# Reading a minibinder's interface with a YCII-related protein

The target, a YCII-related domain-containing protein from an Actinomycetes bacterium: MKFMLLIYGDESAAAHATPEQMQAEGAAYEVFTQSIVASGQFLDGDPFLPTSTATTVQVRDGRTETNEGPAVKSDPQLTAYYKVEAESPEAAAEMATRVPGVHYGSIEIRPVMTFD

The starting 70-residue minibinder: DKSILEVLYRQYRGFIFYQLKGAEAAIRYLERGPGDEEARRLLAYYKKRKRRLKESMKWLEEELEKEEKR

The two are predicted to dock like this:
């Protein structure tokens, strides 16, 4: 089964982090990522740029509307994702406990619909 | 007058530089290693990551140039 691990956290923390703190967080995420790549469970994953770089587009009554920012202004913000293979929702939940951000943010686990 | 976004892009550039060096080192290590299935998955991952980090670095340099001109 495929799952999204959606990582929510305070995106402004990076603006106040030291290079050492950023490097330590990066190293922790690398350890997690290496483990799921090695096991064959990694499909994709990346951090996002700040929500201020987002663009939201919709069409209403034939008119295209474009706005700065995310469609949903969450607090904390969606900051990164993984797409993973796991045997069950319970296995995905266990995997999520190993994501560094689970300790200072939240990991939302979304089963991915597959069409075969 | 630097914007908050310019400050973040400079921090990301420094971070990406270290991540790129790490990926290059990982590739060298894995290419000299046993070549088992886990190592092959990691090698493929780091080769893709190195390419993407180079693209991100180029994008950040372009964005920083724009911010410095404001």
């Amino acid at each position: 089964m495929k799952f999204m691990l959606l990582i929510y956290g305070d995106e402004s923390a990076a603006a106040h982090a030291t290079p050492e703190q950023m490097q330590a967080e990066g190293a922790a995420y690398e350890v997690f990522t290496q483990s799921i790549v090695a096991s064959g469970q990694f499909l994709d994953g990346d951090p996002f740029l700040p929500t201020s770089t987002a663009t939201t587009v919709q069409v209403r009554d034939g008119r295209t509307e474009t706005n700065e920012g995310p469609a949903v202004k969450s607090d904390p913000q969606l900051t990164a994702y993984y797409k993973v293979e796991a045997e069950s929702p319970e296995a995905a939940a266990e995997m999520a406990t190993r994501v560094p951000g689970v300790h200072y943010g939240s990991i939302e686990i979304r089963p991915v619909m597959t069409f075969d | 007058d630097k914007s908050i976004l310019e400050v973040l892009y400079r921090q990301y550039r420094g971070f990406i530089f270290y991540q790129l060096k790490g990926a290059e080192a990982a590739i060298r290590y894995l290419e000299r290693g046993p070549g088992d299935e886990e190592a092959r998955r990691l090698l493929a991952y780091y080769k893709k990551r190195k390419r993407r980090l180079k693209e991100s670095m180029k994008w950040l340099e372009e964005e920083l140039e724009k911010e410095e001109k404001r």

The binder's first helix lies against target Ala14, Ala15, Ala17, Met22 and Gly26 and reaches Leu49 and Pro50. Its second helix runs along the target helix bearing Glu30 to Ala38 and crosses a strand carrying Asp44 and Asp46.

All structures and effects here are computed rather than measured, with each effect drawn from a comparison of predicted interfaces. Every step mutates the best design so far and is judged against it.

## The first helix and the acidic strand

Step 1. Does Q19F leave the binder gripping the target better or worse?

Prediction: Worse. Binder Gln19 only grazes target Gly26 and Glu30, whereas phenylalanine packs against both. The extra contact brings no benefit, perhaps because a hydrophobic ring is a poor neighbour for a carboxylate.

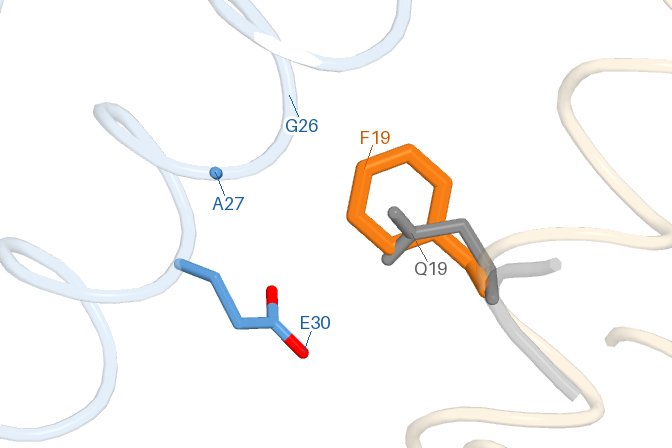
Q19F near target Gly26, Ala27 and Glu30, with the old side chain gray, the new one orange and target residues blue. These views use one predicted model apiece and draw its polar contacts as dashes; only those that persist from model to model count as bonds in the text.

Step 2. Is binding better after Q11R, or not?

Prediction: No, it is worse. Binder Gln11 hydrogen-bonds to the backbone of target Ala14 and Ala17 and rests against Met22. Arginine keeps the Ala17 and Met22 contacts but loses the Ala14 bond. The shorter, neutral amide may fit here more comfortably.

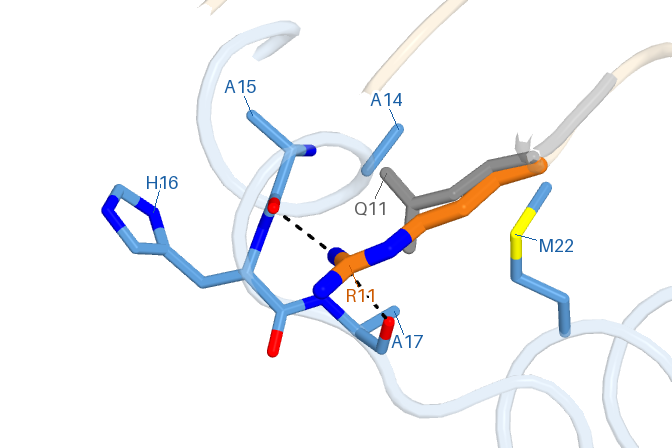
Q11R beside target Ala14, Ala17 and Met22.

Step 3. Is binding worse or better with R52K?

Prediction: Better. Arginine and lysine at binder position 52 both form salt bridges with target Asp44 and Asp46. Positive charge suits this acidic pair, though the contacts do not explain lysine's advantage. R52K is carried forward.

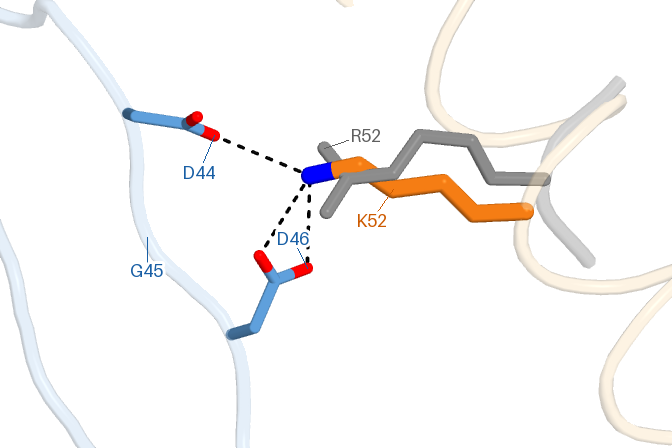
R52K opposite target Asp44 and Asp46.

Step 4. With Y18F, is binding tightened or loosened?

Prediction: Greatly loosened, by the look of it. Binder Tyr18 packs against target Gln23, which phenylalanine hardly reaches. Only a hydroxyl is removed, so that group may help seat the ring beside its polar neighbour.

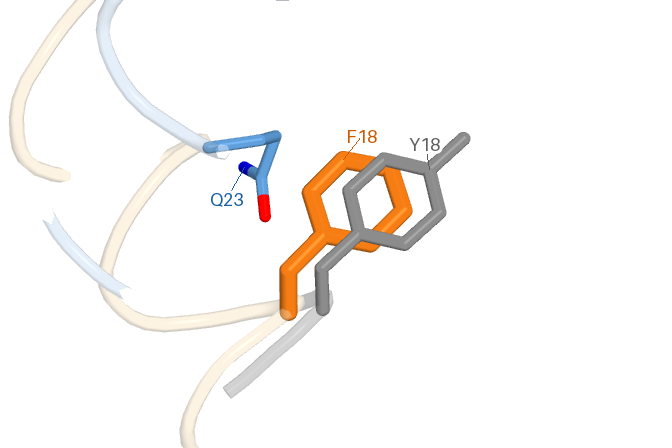
Y18F next to target Gln23.

## Contacts along both helices

Step 5. Would L8V together with R41Q count as affinity maturation?

Prediction: No, affinity erodes sharply. Binder Leu8 touches target Ala14, Ala15 and Pro50, and the smaller valine loses Ala14. Binder Arg41 lies against target Val37 and Gly40 and hydrogen-bonds to the Ala38 backbone, while glutamine merely brushes that stretch. Either loss of reach could be responsible.

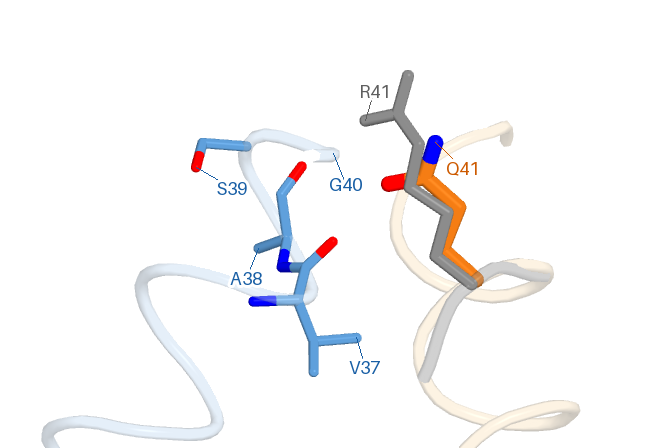
R41Q near target Val37, Ala38, Ser39 and Gly40.

Step 6. What impact do F15L and G22R together have on binding strength?

Prediction: It increases. At binder position 15, leucine keeps phenylalanine's contact with target Met22 but gives up Gly26. Binder Gly22 has no steady partner, whereas arginine lies against target Glu30 and forms a salt bridge with it. That pairing is a plausible source of the gain, but neither mutation is tested alone. Both are carried forward with R52K.

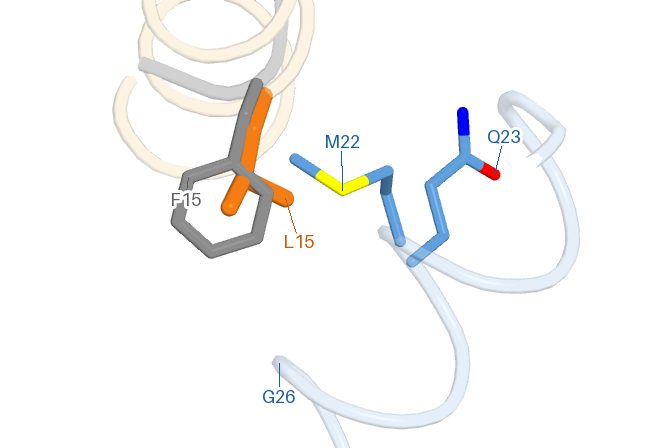
F15L beside target Met22, Gln23 and Gly26.

Step 7. Does Y46P leave binding better or worse than in the best design so far?

Prediction: Far worse. Binder Tyr46 both packs against and hydrogen-bonds to target Gln34. With proline, the binder cannot be placed reliably. Proline offers neither the aromatic ring nor the hydroxyl, and it probably disrupts the second helix too.

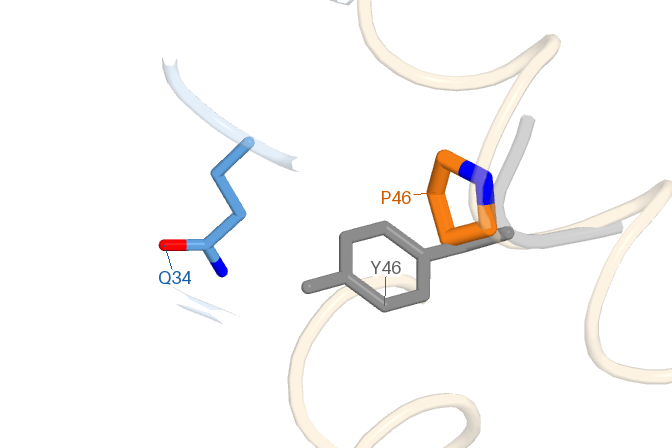
Y46P near target Gln34, with the variant overlaid on the earlier pose.

Step 8. Is binding better after Q11R in this updated design?

Prediction: No, it is much worse. The binder adopts a different pose, giving up Gln11's bonds to the backbone of target Ala14 and Ala17. Arginine instead bonds to the target's Asp10 backbone, packs against Glu25 and Tyr29, and forms a salt bridge with Glu25. These new contacts apparently do not make up for the original arrangement.

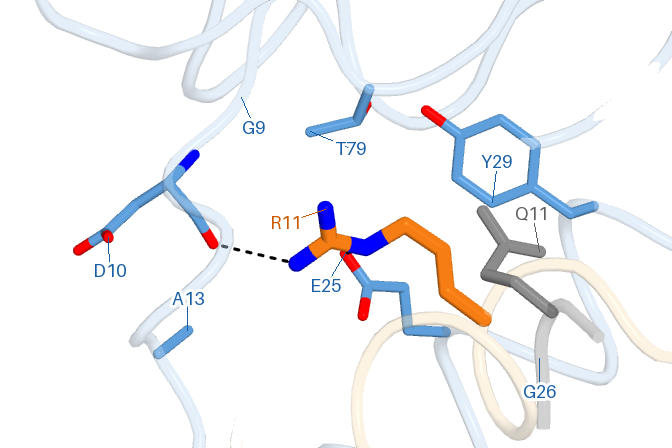
Q11R near target Asp10, Glu25 and Tyr29, with the old binder overlaid on the new pose.

Step 9. Is binding worse or better with M57I?

Prediction: Far worse. Binder Met57 has no steady target contact, yet the isoleucine variant has no trustworthy placement. The contacts cannot explain this. Isoleucine branches close to the backbone and might disturb the binder's own helix packing.

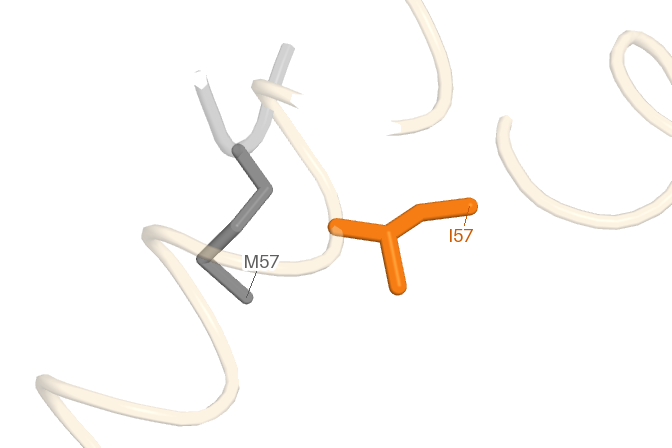
M57I, with no target residue close enough to draw.

Step 10. Does K48F tighten or loosen binding?

Prediction: It appears to loosen it severely. Binder Lys48 only skims target Asp44, but with phenylalanine the docking becomes uncertain. A positive charge near the acidic strand may matter even without a steady salt bridge.

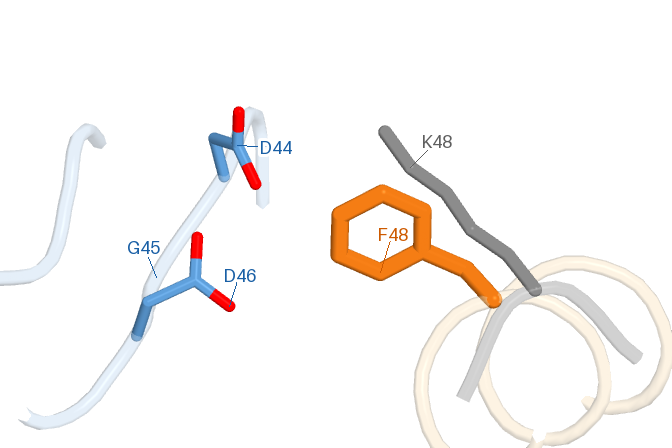
K48F near target Asp44 and Asp46, with the variant overlaid on the earlier pose.

## Around target Pro50 and Ala38

Step 11. Is Y12V an affinity-maturing mutation?

Prediction: No, affinity erodes. Binder Tyr12 rests on target Leu49 and Pro50, while valine leaves both and just grazes Met22. Binder Val7 and Leu8 also lose target Ala15, and binder Gln11 loses its bond to Ala14. The large ring seems to help position this whole stretch of helix.

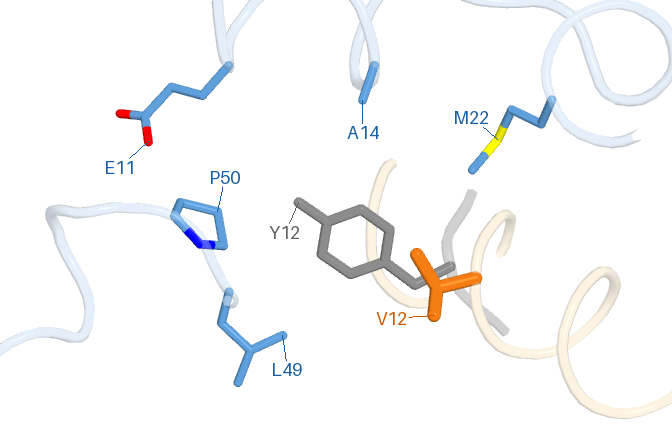
Y12V among target Met22, Leu49 and Pro50.

Step 12. How does E38T affect binding strength?

Prediction: It is essentially unaffected. Glutamate and threonine at binder position 38 both touch target Ala38, although binder Leu42 loses its own contact with that alanine. The charge appears dispensable against this small nonpolar partner. The design keeps Glu38.

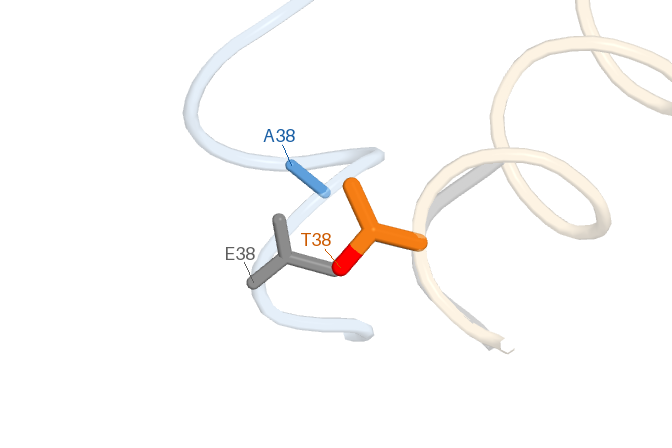
E38T against target Ala38.

Step 13. Do Q11R and A26M together leave binding better or worse?

Prediction: Far worse. Neither alanine nor methionine at binder position 26 has a steady target partner. The pose shifts as in step 8, with binder Arg11 trading target Ala14 and Ala17 for Asp10, Glu25 and Tyr29. Q11R alone does the same, so A26M offers no evident rescue.

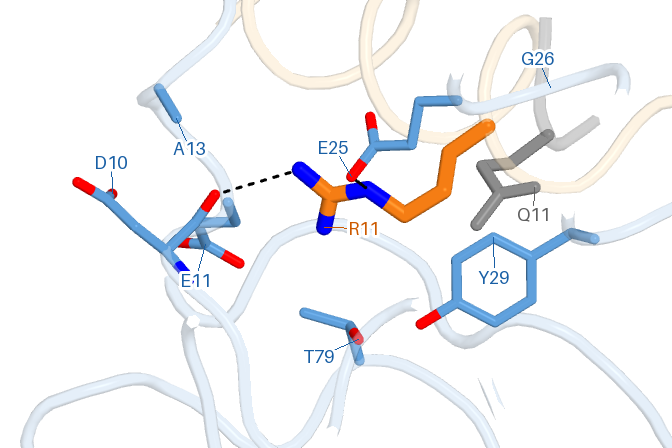
Q11R near target Asp10, Glu25 and Tyr29, with the old binder overlaid on the new pose.

Step 14. Is binding better after Y9A, or not?

Prediction: No, it is much worse. Binder Tyr9 lightly touches target Leu49, Pro50 and Thr53. Alanine holds none of them, and binder Leu5 loses Pro50 as well. The ring may support neighbouring packing more than its own faint contacts suggest.

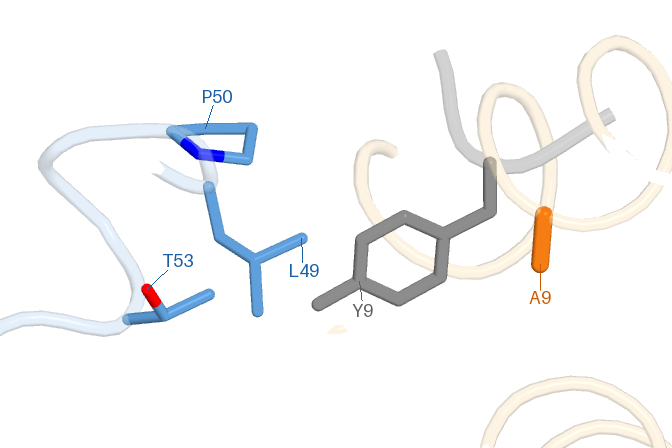
Y9A beside target Leu49, Pro50 and Thr53.

Step 15. Is binding worse or better with L8M?

Prediction: Neither, it is about equal. Binder Leu8 contacts target Ser12, Ala14, Ala15 and Pro50, and methionine retains the last two. A flexible hydrophobic side chain of similar size seems sufficient. Valine keeps those same partners in step 5, which hints that R41Q contributes to that decline, without proving it. Leu8 stays.

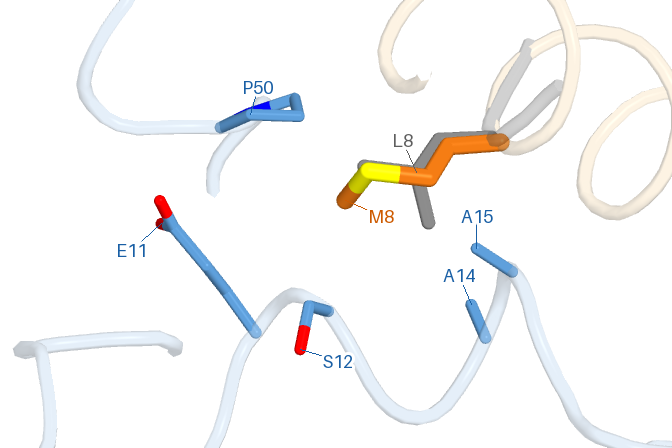
L8M among target Ser12, Ala14, Ala15 and Pro50.

## The backbone from target Ala14 to Ala17

Step 16. With Q11R and Q19F combined, is binding tightened or loosened?

Prediction: Loosened, it seems. Binder Arg11 now bonds to the backbone of target Ala14, Ala15 and Ala17 and touches Met22, as binder Tyr12 also does. Binder Phe19 packs against target Gly26, Ala27 and Glu30, beyond glutamine's light touch. However, binder Leu5 loses target Pro50 and Thr53, and binder Val7 loses Ala15. The local gains may come at the expense of packing near the start of the helix.

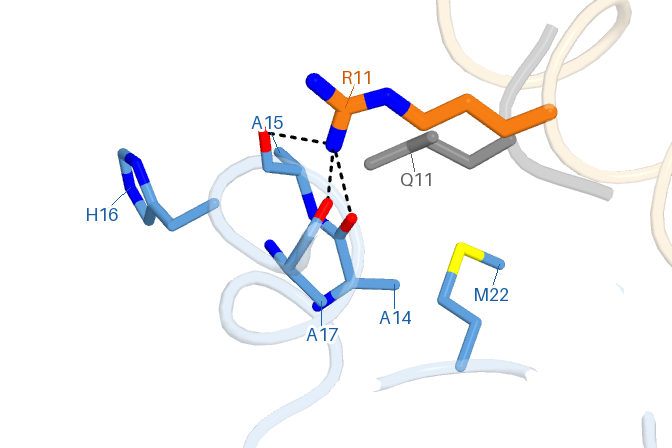
Q11R beside target Ala14, Ala15, Ala17 and Met22.

Step 17. Would Q11D be considered affinity-maturing?

Prediction: No, affinity falls steeply. Aspartate makes no steady target contact, and binder Leu5 and Val7 lose the same partners as in step 16. It is shorter than glutamine and cannot donate hydrogen bonds to backbone carbonyls, which probably explains the lost hold on target Ala14 and Ala17.

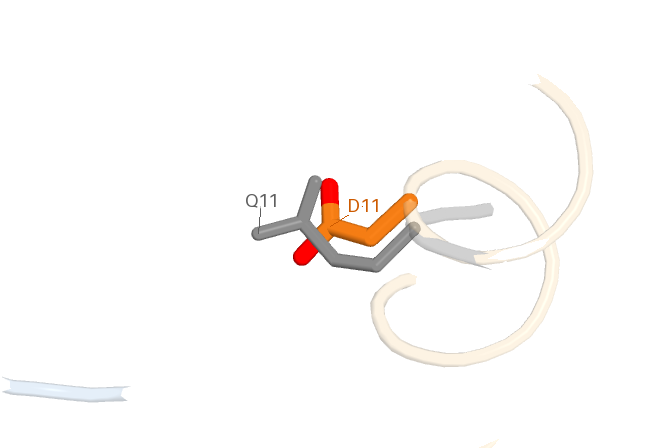
Q11D, with the old binder overlaid on the new pose and no target residue close enough to draw.

Step 18. What impact do Q11R and E63Q together have on binding strength?

Prediction: It decreases greatly. Binder position 63 has no steady target contact as glutamate or glutamine. Binder Arg11 again leaves target Ala14 and Ala17 for Asp10, Glu25 and Tyr29 in an altered pose. Removing the charge at position 63 does not appear to offset Q11R.

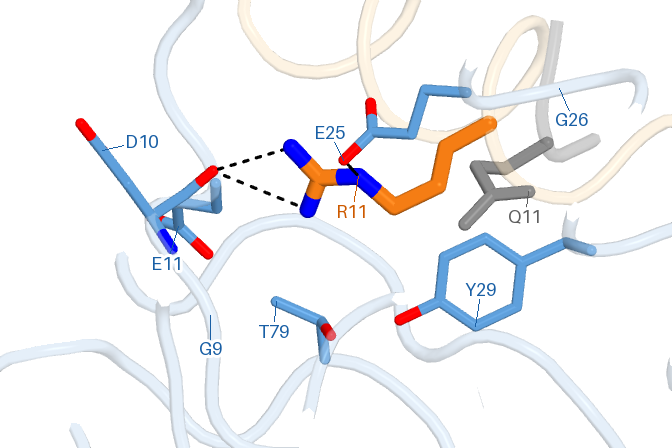
Q11R near target Asp10, Glu25 and Tyr29, with the old binder overlaid on the new pose.

## The whole interface

The best design overall comes from step 6 and carries F15L, G22R and R52K. Its interface is modelled with confidence, and it is predicted to bind far better than the starting design.

Its sequence: DKSILEVLYRQYRGLIFYQLKRAEAAIRYLERGPGDEEARRLLAYYKKRKRKLKESMKWLEEELEKEEKR

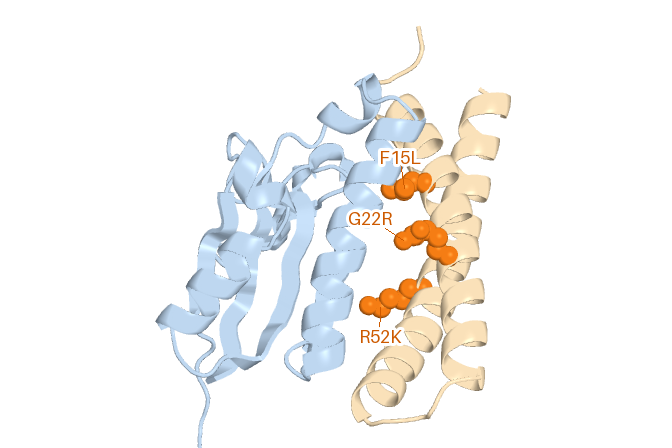
The final complex, with the target pale blue, the binder pale orange and the mutated side chains shown as orange spheres.

On the binder's first helix, the predictions favor glutamine at position 11, whose neutral amide bonds to the backbone of target Ala14 and Ala17. They also favor tyrosines at 9 and 12 near target Leu49 and Pro50, tyrosine at 18 against Gln23, and leucine or methionine at 8. Binder Leu5, Val7 and Leu15 add nonpolar packing.

Facing the target's acidic residues, the predictions favor positive charge: binder Lys52 and Lys48 near Asp44 and Asp46, and Arg22, introduced alongside Leu15, at Glu30. Binder Arg49 also pairs with Glu30 in the final model. Elsewhere on the second helix, binder Arg41, Leu42, Tyr45 and Tyr46 cover the target surface from Thr33 to Phe42, and binder Trp59 rests on target Leu49. Binder position 38 accepts glutamate or threonine.

The predictions argue against arginine or aspartate at binder position 11, small residues at 9 or 12, phenylalanine at 18, 19 or 48, proline at 46, isoleucine at 57, and L8V combined with R41Q. They favor preserving the fit of both helices over adding contacts for their own sake.